Notebook on a nanobody against a DUF1905 domain-containing protein

The most distinctive feature of this site is a tryptophan on an exposed loop of the target, flanked by glycines. The target is a DUF1905 domain-containing protein from Actinomycetota, and the binder is a nanobody. All structures and outcomes here are computed predictions; nothing has been measured. Residues are numbered sequentially along each chain as shown.

Target sequence: MVTKFKGVMIEWRGPSPFYFVPIPEGPSKKIKAMAAQLSYGWGVIPVLGKIGKTDFSTALIPKDGLYYLPIKNAVRFAEKLEVGSEVSVSISVGS

Starting nanobody: QVQLQESGGGLVQPGGSLRLSCAASGSISPINWMGWYRQTPGNQRELVATIDSDGTARYADSLKGRFTISRENAENTVYLQMNSLKPEDTAIYYCKYFRLDTDADQYEYWGQGTQVTVSS

Computed backbone of the complex, before any changes:
Amino acid sequence: MVTKFKGVMIEWRGPSPFYFVPIPEGPSKKIKAMAAQLSYGWGVIPVLGKIGKTDFSTALIPKDGLYYLPIKNAVRFAEKLEVGSEVSVSISVGS
Amino acid sequence: QVQLQESGGGLVQPGGSLRLSCAASGSISPINWMGWYRQTPGNQRELVATIDSDGTARYADSLKGRFTISRENAENTVYLQMNSLKPEDTAIYYCKYFRLDTDADQYEYWGQGTQVTVSS
């Protein structure tokens, strides 16, 4: 299944900063329904993603009733992403 | 890089209670999930419960109401309170630690397992 969405990149603070794009409620509910049919051990969902020209692999993290997409530094630098900017994302779930 | 030390398993009669604990040490991340899985012979490990670093817990549907997961953030320790134990809860219980590093790379670690036996 391929899902496209827009989200705002955020910084999550700890000892070192982490970057995420929260997935909107609609797409998150769709992904959750798919996850219930997949035998993953603890709810993290492997995905292939694309932002701009950059392909990447990662896993969606369940958080705050949504799924959050972690943004790797290589993706952030290649696409010049900044915290607070809207990001268009395409992900493949169930591959 | 992460070591997990589990304790609290053992033999208990039906209707009894046990509390499992698991302490994580090493390359600890502020973005982590800790949890418990269990496994019977010939079967895959099944989720029991997880808790994220913010304290949000998730449980397997079949276990609702009997098990409670909690954590002590200062010590990176997760607990599983198991009440009203049944013979079907007999299994090896594994602690799991999942983390992201600052480059969003993902790491999973498993404990060695602790046996829980519910029998008279």

The tryptophan is the target's Trp42. In the starting model the binder surrounds it with Trp33, Tyr37, Leu47, Thr50, Lys96 and Phe98. Nearby, the binder's Pro30 and Ile31 (CDR1) and Leu100 and Thr102 (CDR3) cover a greasy strand surface on the target that includes Trp12, Phe18 and Phe20. The far side is polar: the binder's Asp103 hydrogen-bonds to target Asn73, Asp105 pairs with target Lys72, and Asp54 pairs with target Lys63. This design is the first running best.

The first step is Asp103Thr, in CDR3. Asp103 hydrogen-bonds to both the backbone and the side chain of the target's Asn73. With Asp103Thr, predicted binding comes out weaker than for the running best, which stays as it is. The model does not place Thr103 reliably, so there are no new contacts to read. A likely reason is the loss of aspartate's negative charge beside a polar, lysine-containing patch.

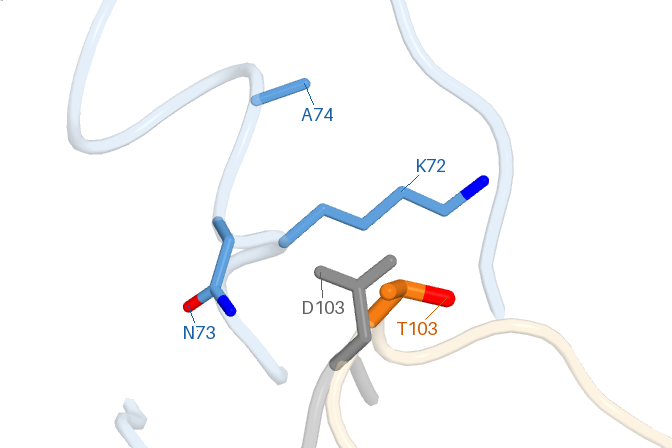
Asp103Thr beside the target's Lys72, Asn73 and Ala74, with the old side chain in gray, the new one in orange and the target's residues in blue. Dashes in these pictures mark polar contacts in a single prediction; the discussion ignores those that don't recur across predictions.

The next step joins two CDR3 mutations, Asp101Gly/Glu108Asp. Asp101 only grazes the target's Phe18, and Glu108 only grazes Trp42. Asp101Gly/Glu108Asp against the target: predicted unfavorable, and the running best is kept. Neither new residue has a dependable position in the model. The old contacts are too slight to explain the loss, and the pair cannot be separated.

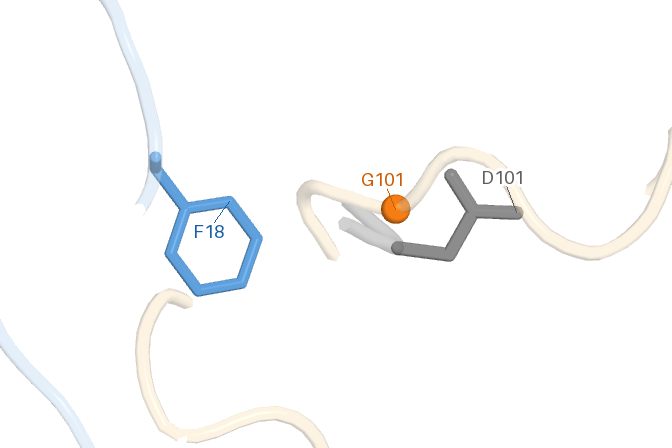
Asp101Gly near the target's Phe18, with the variant laid onto the earlier design's pose.

Asp101Ser/Gln106Leu follows, also in CDR3. Asp101 lies at the edge of target Phe18, while Gln106 rests against target Ala59. If Asp101Ser/Gln106Leu is made, binding to the target is predicted to be better, and both mutations enter the running best. Ser101 still just reaches Phe18 and Leu106 still sits against Ala59. Elsewhere Leu47 lets go of Trp42 and the Asp54 salt bridge with Lys63 disappears, so the gain comes despite lost contacts. Leucine probably suits the nonpolar Ala59 better than glutamine does, though the share owed to each mutation is open.

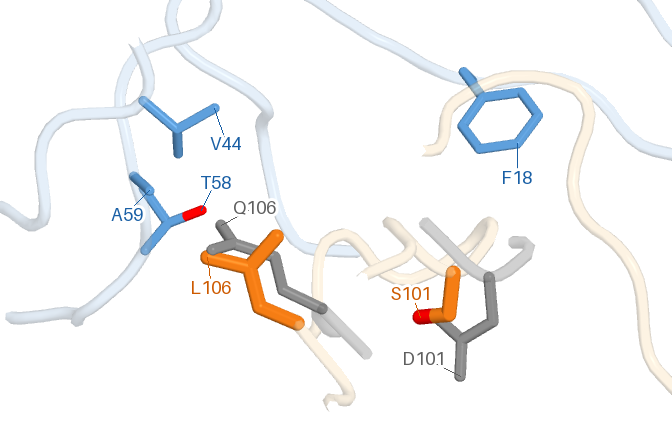
Gln106Leu and Asp101Ser near the target's Phe18, Val44, Thr58 and Ala59.

Asp52Ser/Ser101Asp now changes CDR2 and returns position 101 to aspartate. Asp52 has no lasting contact with the target, and Ser101 has only its light touch on Phe18. The Asp52Ser/Ser101Asp variant should, by prediction, bind the target about as well as the running best, and it is not carried forward. Ser52 also stays clear of the target, and Asp101 meets Phe18 as lightly as serine did. Such thin contacts fit a flat result, and they hint that the previous gain owes more to Leu106 than to Ser101.

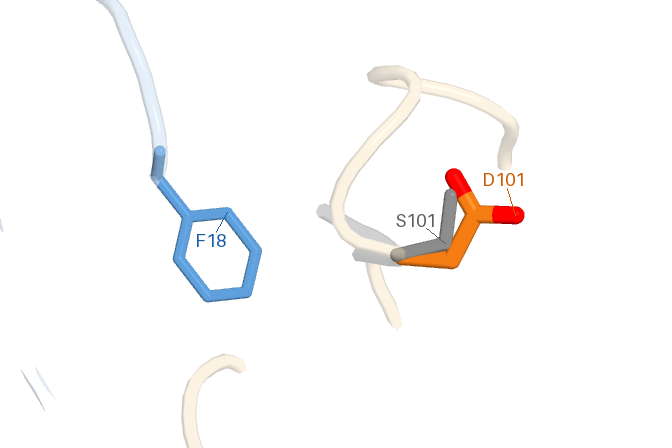
Ser101Asp beside the target's Phe18.

Asp103Glu/Leu106Met tests two CDR3 positions together. Asp103 holds Asn73 through its hydrogen bonds, and Leu106 covers Ala59. Asp103Glu/Leu106Met is predicted to render the binder less potent at binding the target, so the running best stands. Neither new side chain can be placed with confidence. Glutamate keeps the charge but is longer, which may not suit the tight contact with Asn73; methionine's part cannot be isolated.

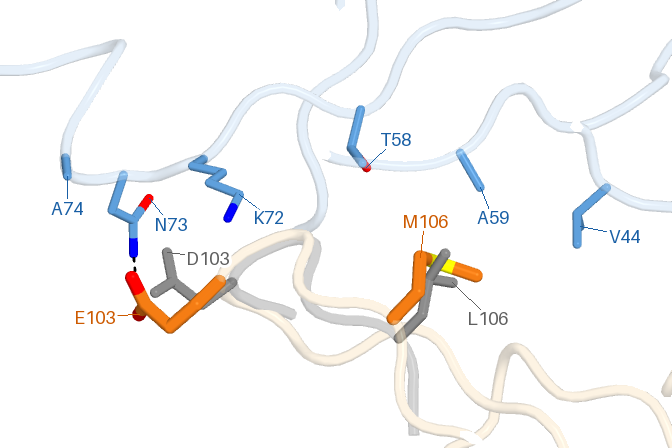
Asp103Glu and Leu106Met near the target's Val44, Thr58, Ala59, Lys72, Asn73 and Ala74.

Ser29Arg/Thr50Ser moves to CDR1 and CDR2. Ser29 skims target Phe18; Thr50 hydrogen-bonds to the backbone of target Gly41 and lies against Trp42. With Ser29Arg/Thr50Ser, predicted binding comes out weaker than for the running best, which is retained. The model leaves both new residues unsettled. Serine keeps threonine's hydroxyl but lacks its methyl group, so poorer packing on Trp42 is one possible cause. Arg29 may contribute too.

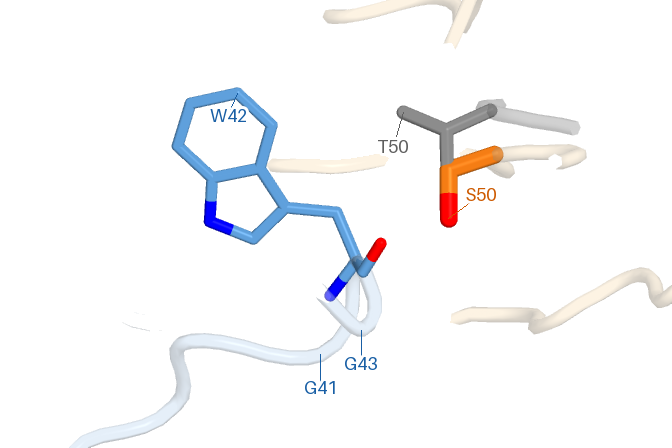
Thr50Ser by the target's Gly41, Trp42 and Gly43.

Phe98Leu/Asp103Leu places leucine at two CDR3 positions. Phe98 packs against target Trp42 and Val44, and Asp103 hydrogen-bonds to Asn73. Phe98Leu/Asp103Leu against the target: predicted unfavorable, with no change to the running best. Neither leucine has a trustworthy placement. Leu103 cannot make the side-chain hydrogen bonds that Asp103 makes, which is a likely cost; whether Leu98 hurts or helps is hidden by the pairing.

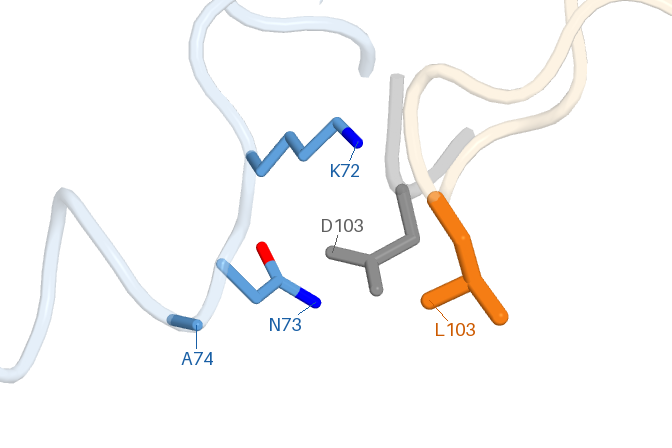
Asp103Leu beside the target's Lys72, Asn73 and Ala74.

Arg58Asn/Ser101Leu pairs CDR2 with CDR3. Arg58 makes light contact with the Gly41, Trp42 and Gly43 loop of the target, and Ser101 brushes Phe18. If Arg58Asn/Ser101Leu is made, binding to the target is predicted to be poorer, and the mutations are dropped. No firm new contacts emerge for either one. Asparagine is shorter than arginine and uncharged, so it may cover the tryptophan loop less well, but Leu101 could equally be at fault.

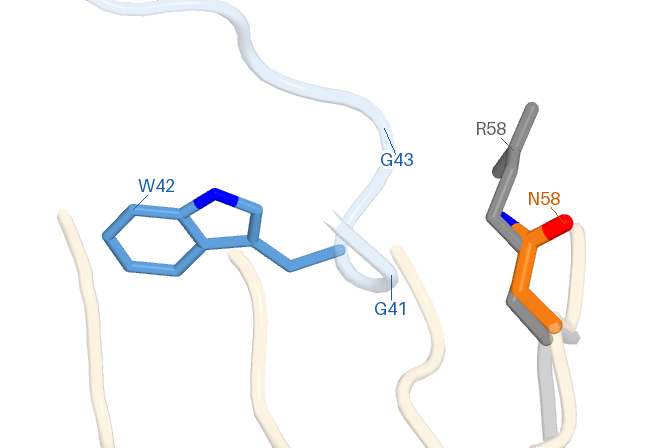
Arg58Asn near the target's Gly41, Trp42 and Gly43.

Phe98Arg/Thr102Gln changes two more CDR3 contacts. Phe98 lies on Trp42 and Val44; Thr102 fits against the target's Ser16 and Phe18. The Phe98Arg/Thr102Gln variant should, by prediction, bind the target less tightly than the running best, which remains in place. The modelled positions of Arg98 and Gln102 are too uncertain to interpret. Putting a charge where a nonpolar side chain faces Trp42 and Val44 is a plausible problem, while the effect of Gln102 stays unresolved.

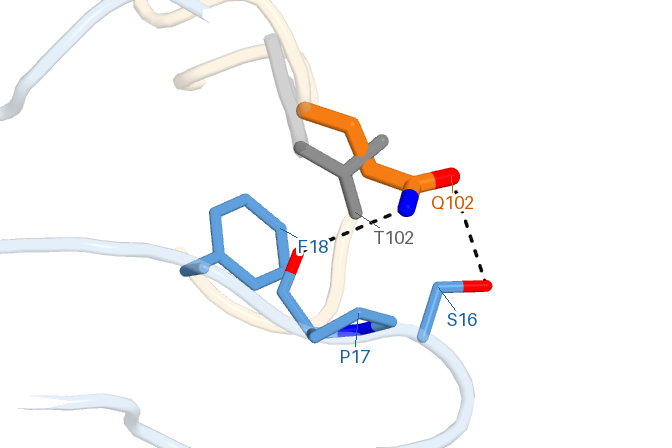
Thr102Gln by the target's Ser16, Pro17 and Phe18.

Ile31Phe/Thr102Asn works on the greasy strand surface. Ile31 packs against target Trp12, Phe18 and Phe20, and Thr102 against Ser16 and Phe18. Ile31Phe/Thr102Asn is predicted to render the binder more potent at binding the target, and both mutations join the running best. Phe31 keeps all three of isoleucine's partners. Asn102 stays on Phe18 and adds a hydrogen bond to Ser16, while Asp103 now also packs on Lys72. A larger aromatic ring among aromatic neighbors, together with the new polar contact, probably helps; the two are not separated.

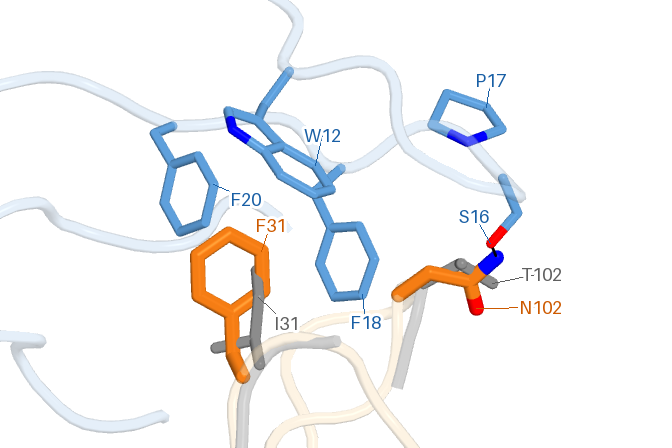
Ile31Phe and Thr102Asn near the target's Trp12, Ser16, Pro17, Phe18 and Phe20.

Phe98Leu returns, this time alone. Phe98 packs on the target's Trp42 and Val44. With Phe98Leu, predicted binding comes out stronger than for the running best, so Leu98 is adopted. It keeps Trp42 but gives up Val44. The smaller side chain may fit better among the residues crowding Trp42, although the contact list alone would not suggest a gain. The result also makes Leu103 the likelier culprit in the earlier double mutant, with the caution that the background has since changed.

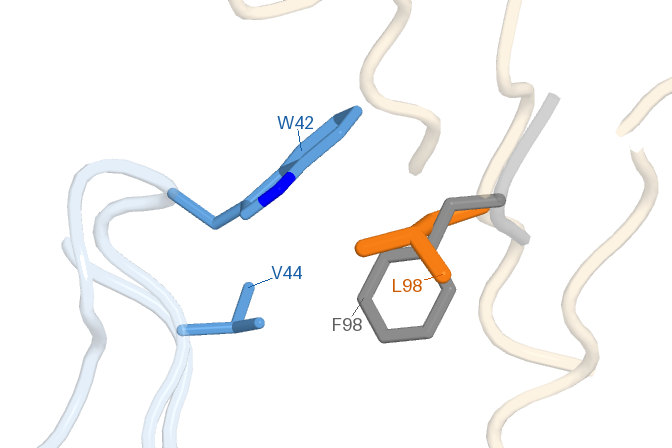
Phe98Leu beside the target's Trp42 and Val44.

Phe31Leu/Trp33Asn changes two CDR1 aromatics. Phe31 now touches Trp12, Phe18, Phe20 and Ile61 of the target; Trp33 touches Trp42, Val44 and Ile61. Phe31Leu/Trp33Asn against the target: predicted strongly unfavorable, a large drop, and the running best is unchanged. The model finds no reliable home for either replacement. Losing two aromatic rings from a nonpolar surface, one of them to a small polar residue, is the likely reason, though the damage cannot be divided between them.

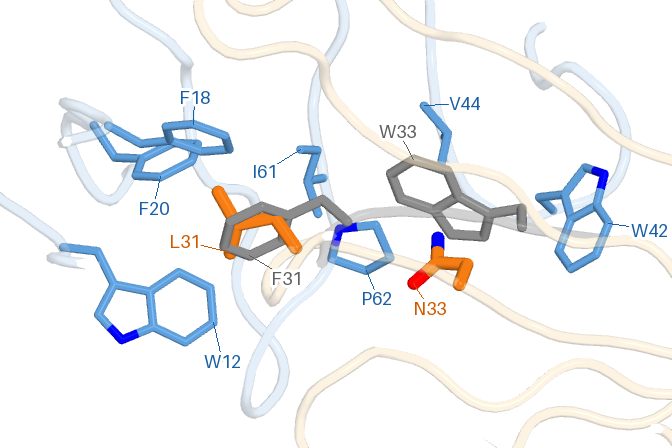
Phe31Leu and Trp33Asn near the target's Trp12, Phe18, Phe20, Trp42, Val44, Ile61 and Pro62.

Leu98Trp tries the largest aromatic at the CDR3 position where leucine now rests on target Trp42. If Leu98Trp is made, binding to the target is predicted to be poorer, and Leu98 stays. Trp98 holds Trp42 and regains Val44, but its neighbors lose ground: Trp33 no longer packs on Trp42, Tyr37 loses its hydrogen bond to Trp42, and Thr50 loses its hydrogen bond to the Gly41 backbone. The bulky side chain probably crowds them out.

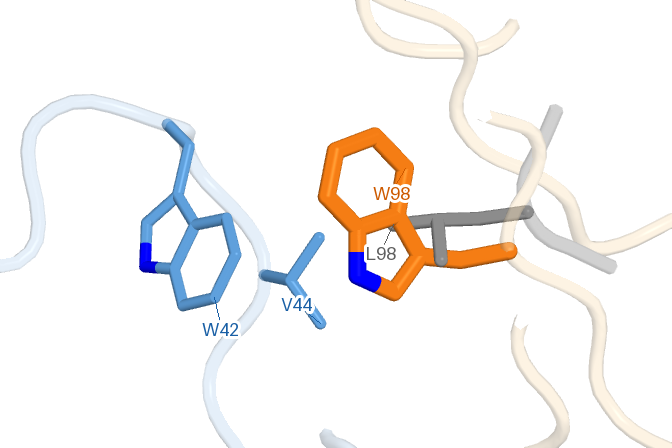
Leu98Trp by the target's Trp42 and Val44.

Ala57Pro sits in CDR2, where Ala57 has no steady contact with the target. The Ala57Pro variant should, by prediction, bind the target about as well as the running best, and it is not carried forward. Pro57 makes no steady contact either, which fits the absence of a clear effect.

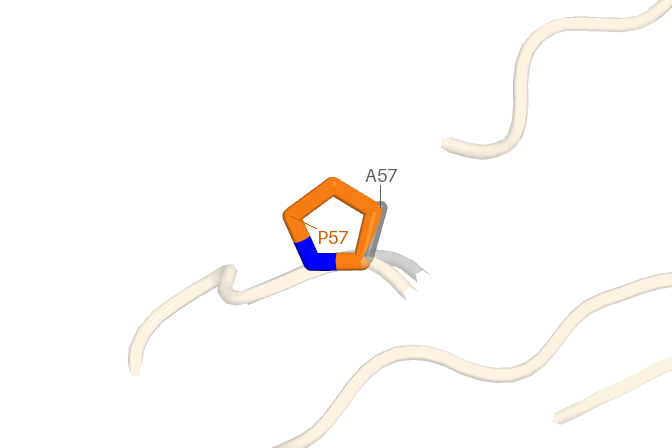
Ala57Pro in CDR2, with no target residue close enough to be drawn.

Phe31Ile/Asn102Thr restores the starting residues at both positions. Phe31 spans target Trp12, Phe18, Phe20 and Ile61; Asn102 hydrogen-bonds to Ser16 and packs on Phe18. Phe31Ile/Asn102Thr is predicted to render the binder far less potent at binding the target, and the running best keeps Phe31 and Asn102. Ile31 retains Phe18 and Phe20 but loses Trp12 and Ile61, and Thr102 touches Ser16 and Phe18 without the hydrogen bond. Isoleucine's smaller, nonaromatic side chain probably covers less of the surface. The pair again matters as a pair, with no way to apportion the loss.

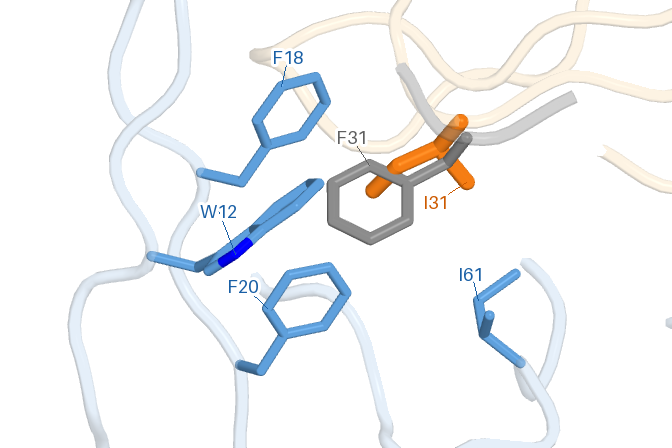
Phe31Ile near the target's Trp12, Phe18, Phe20 and Ile61.

Arg99Gln/Glu108Gly alters two CDR3 residues that have no steady contact with the target. With Arg99Gln/Glu108Gly, predicted binding comes out stronger than for the running best, and both mutations are taken up. Gln99 and Gly108 make no steady contact themselves; the one visible gain is Leu106 reaching target Val44. An indirect effect on the loop is possible, but the contacts do not establish it or say which mutation matters.

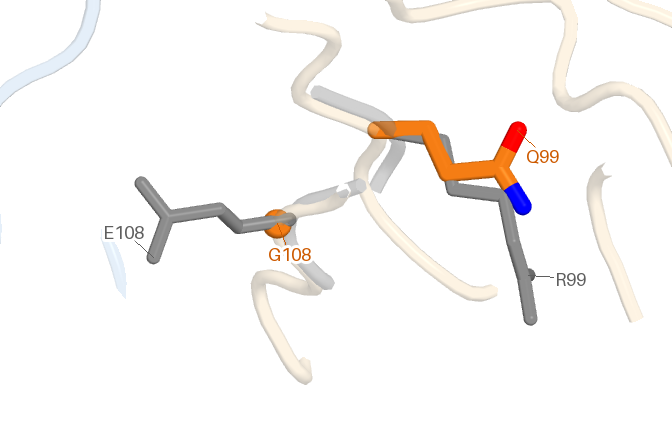
Arg99Gln and Glu108Gly in CDR3, with no target residue close enough to be drawn.

Arg58Gln/Asp103Gln swaps two charged residues for glutamine. Arg58 packs on target Trp42; Asp103 packs on Lys72 and Asn73 and hydrogen-bonds to the Asn73 backbone. Arg58Gln/Asp103Gln against the target: predicted unfavorable, so the running best is kept. Gln58 merely grazes Gly41. Gln103 keeps its packing and backbone hydrogen bond at Asn73 but loses Lys72, and Leu106 loses Val44. Removing the negative charge near Lys72 is a likely cost, with the Arg58 change possibly adding to it.

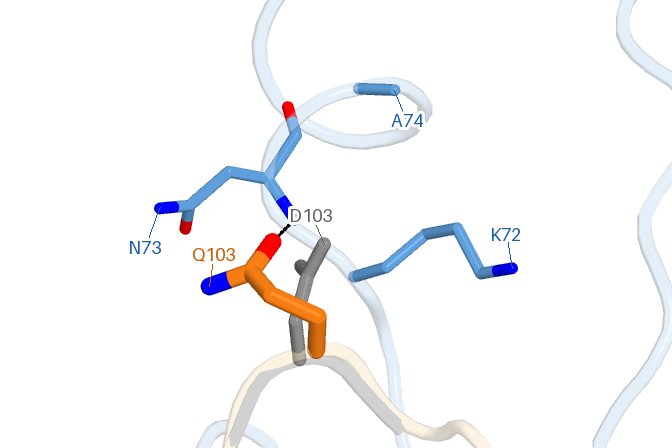
Asp103Gln beside the target's Lys72, Asn73 and Ala74.

The overall best is therefore the running best that took up Arg99Gln/Glu108Gly. It carries Ile31Phe, Phe98Leu, Arg99Gln, Asp101Ser, Thr102Asn, Gln106Leu and Glu108Gly, and is predicted to bind far better than the starting design.

Final nanobody: QVQLQESGGGLVQPGGSLRLSCAASGSISPFNWMGWYRQTPGNQRELVATIDSDGTARYADSLKGRFTISRENAENTVYLQMNSLKPEDTAIYYCKYLQLSNDADLYGYWGQGTQVTVSS

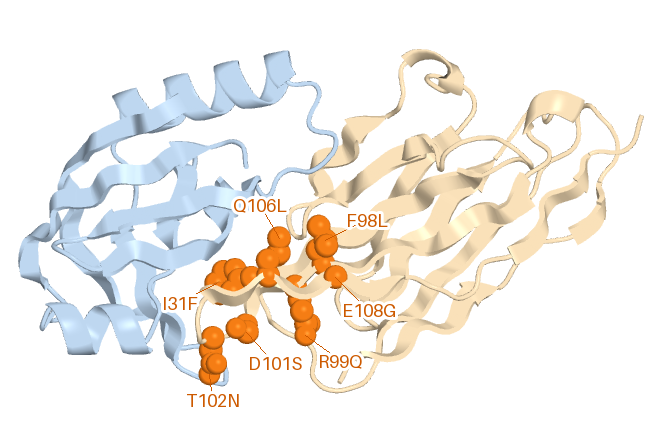
The whole final complex, with the target in pale blue, the binder in pale orange and the side chains that differ from the start as orange spheres.

What the predictions favor is a binder that encloses the target's Trp42 without overcrowding it. Leucine at position 98 does better than phenylalanine or tryptophan in the single mutations, and arginine fares poorly in a pair. Trp33, Thr50 and Arg58 also look worth keeping around this loop, though each was changed only alongside another residue.

Over target Trp12, Phe18, Phe20 and Ile61, the predictions favor a large aromatic at position 31, with asparagine at 102 to reach Ser16; that evidence comes from paired mutations. Near Ala59 and Val44, a nonpolar leucine at 106 is favored, again with shared credit.

At Lys72 and Asn73, the short, negatively charged Asp103 is the side chain to protect: threonine alone is predicted to weaken binding, and glutamate, leucine and glutamine all appear in weaker pairs. Asp105 keeps its salt bridge with Lys72 in the final model but is never tested. Position 101 tolerates serine or aspartate, while the gain from Gln99 and Gly108 is best treated as a result without a clear contact explanation. The predictions advise against bulk at 98, loss of the aromatics at 31 and 33, and any replacement of Asp103 tried here.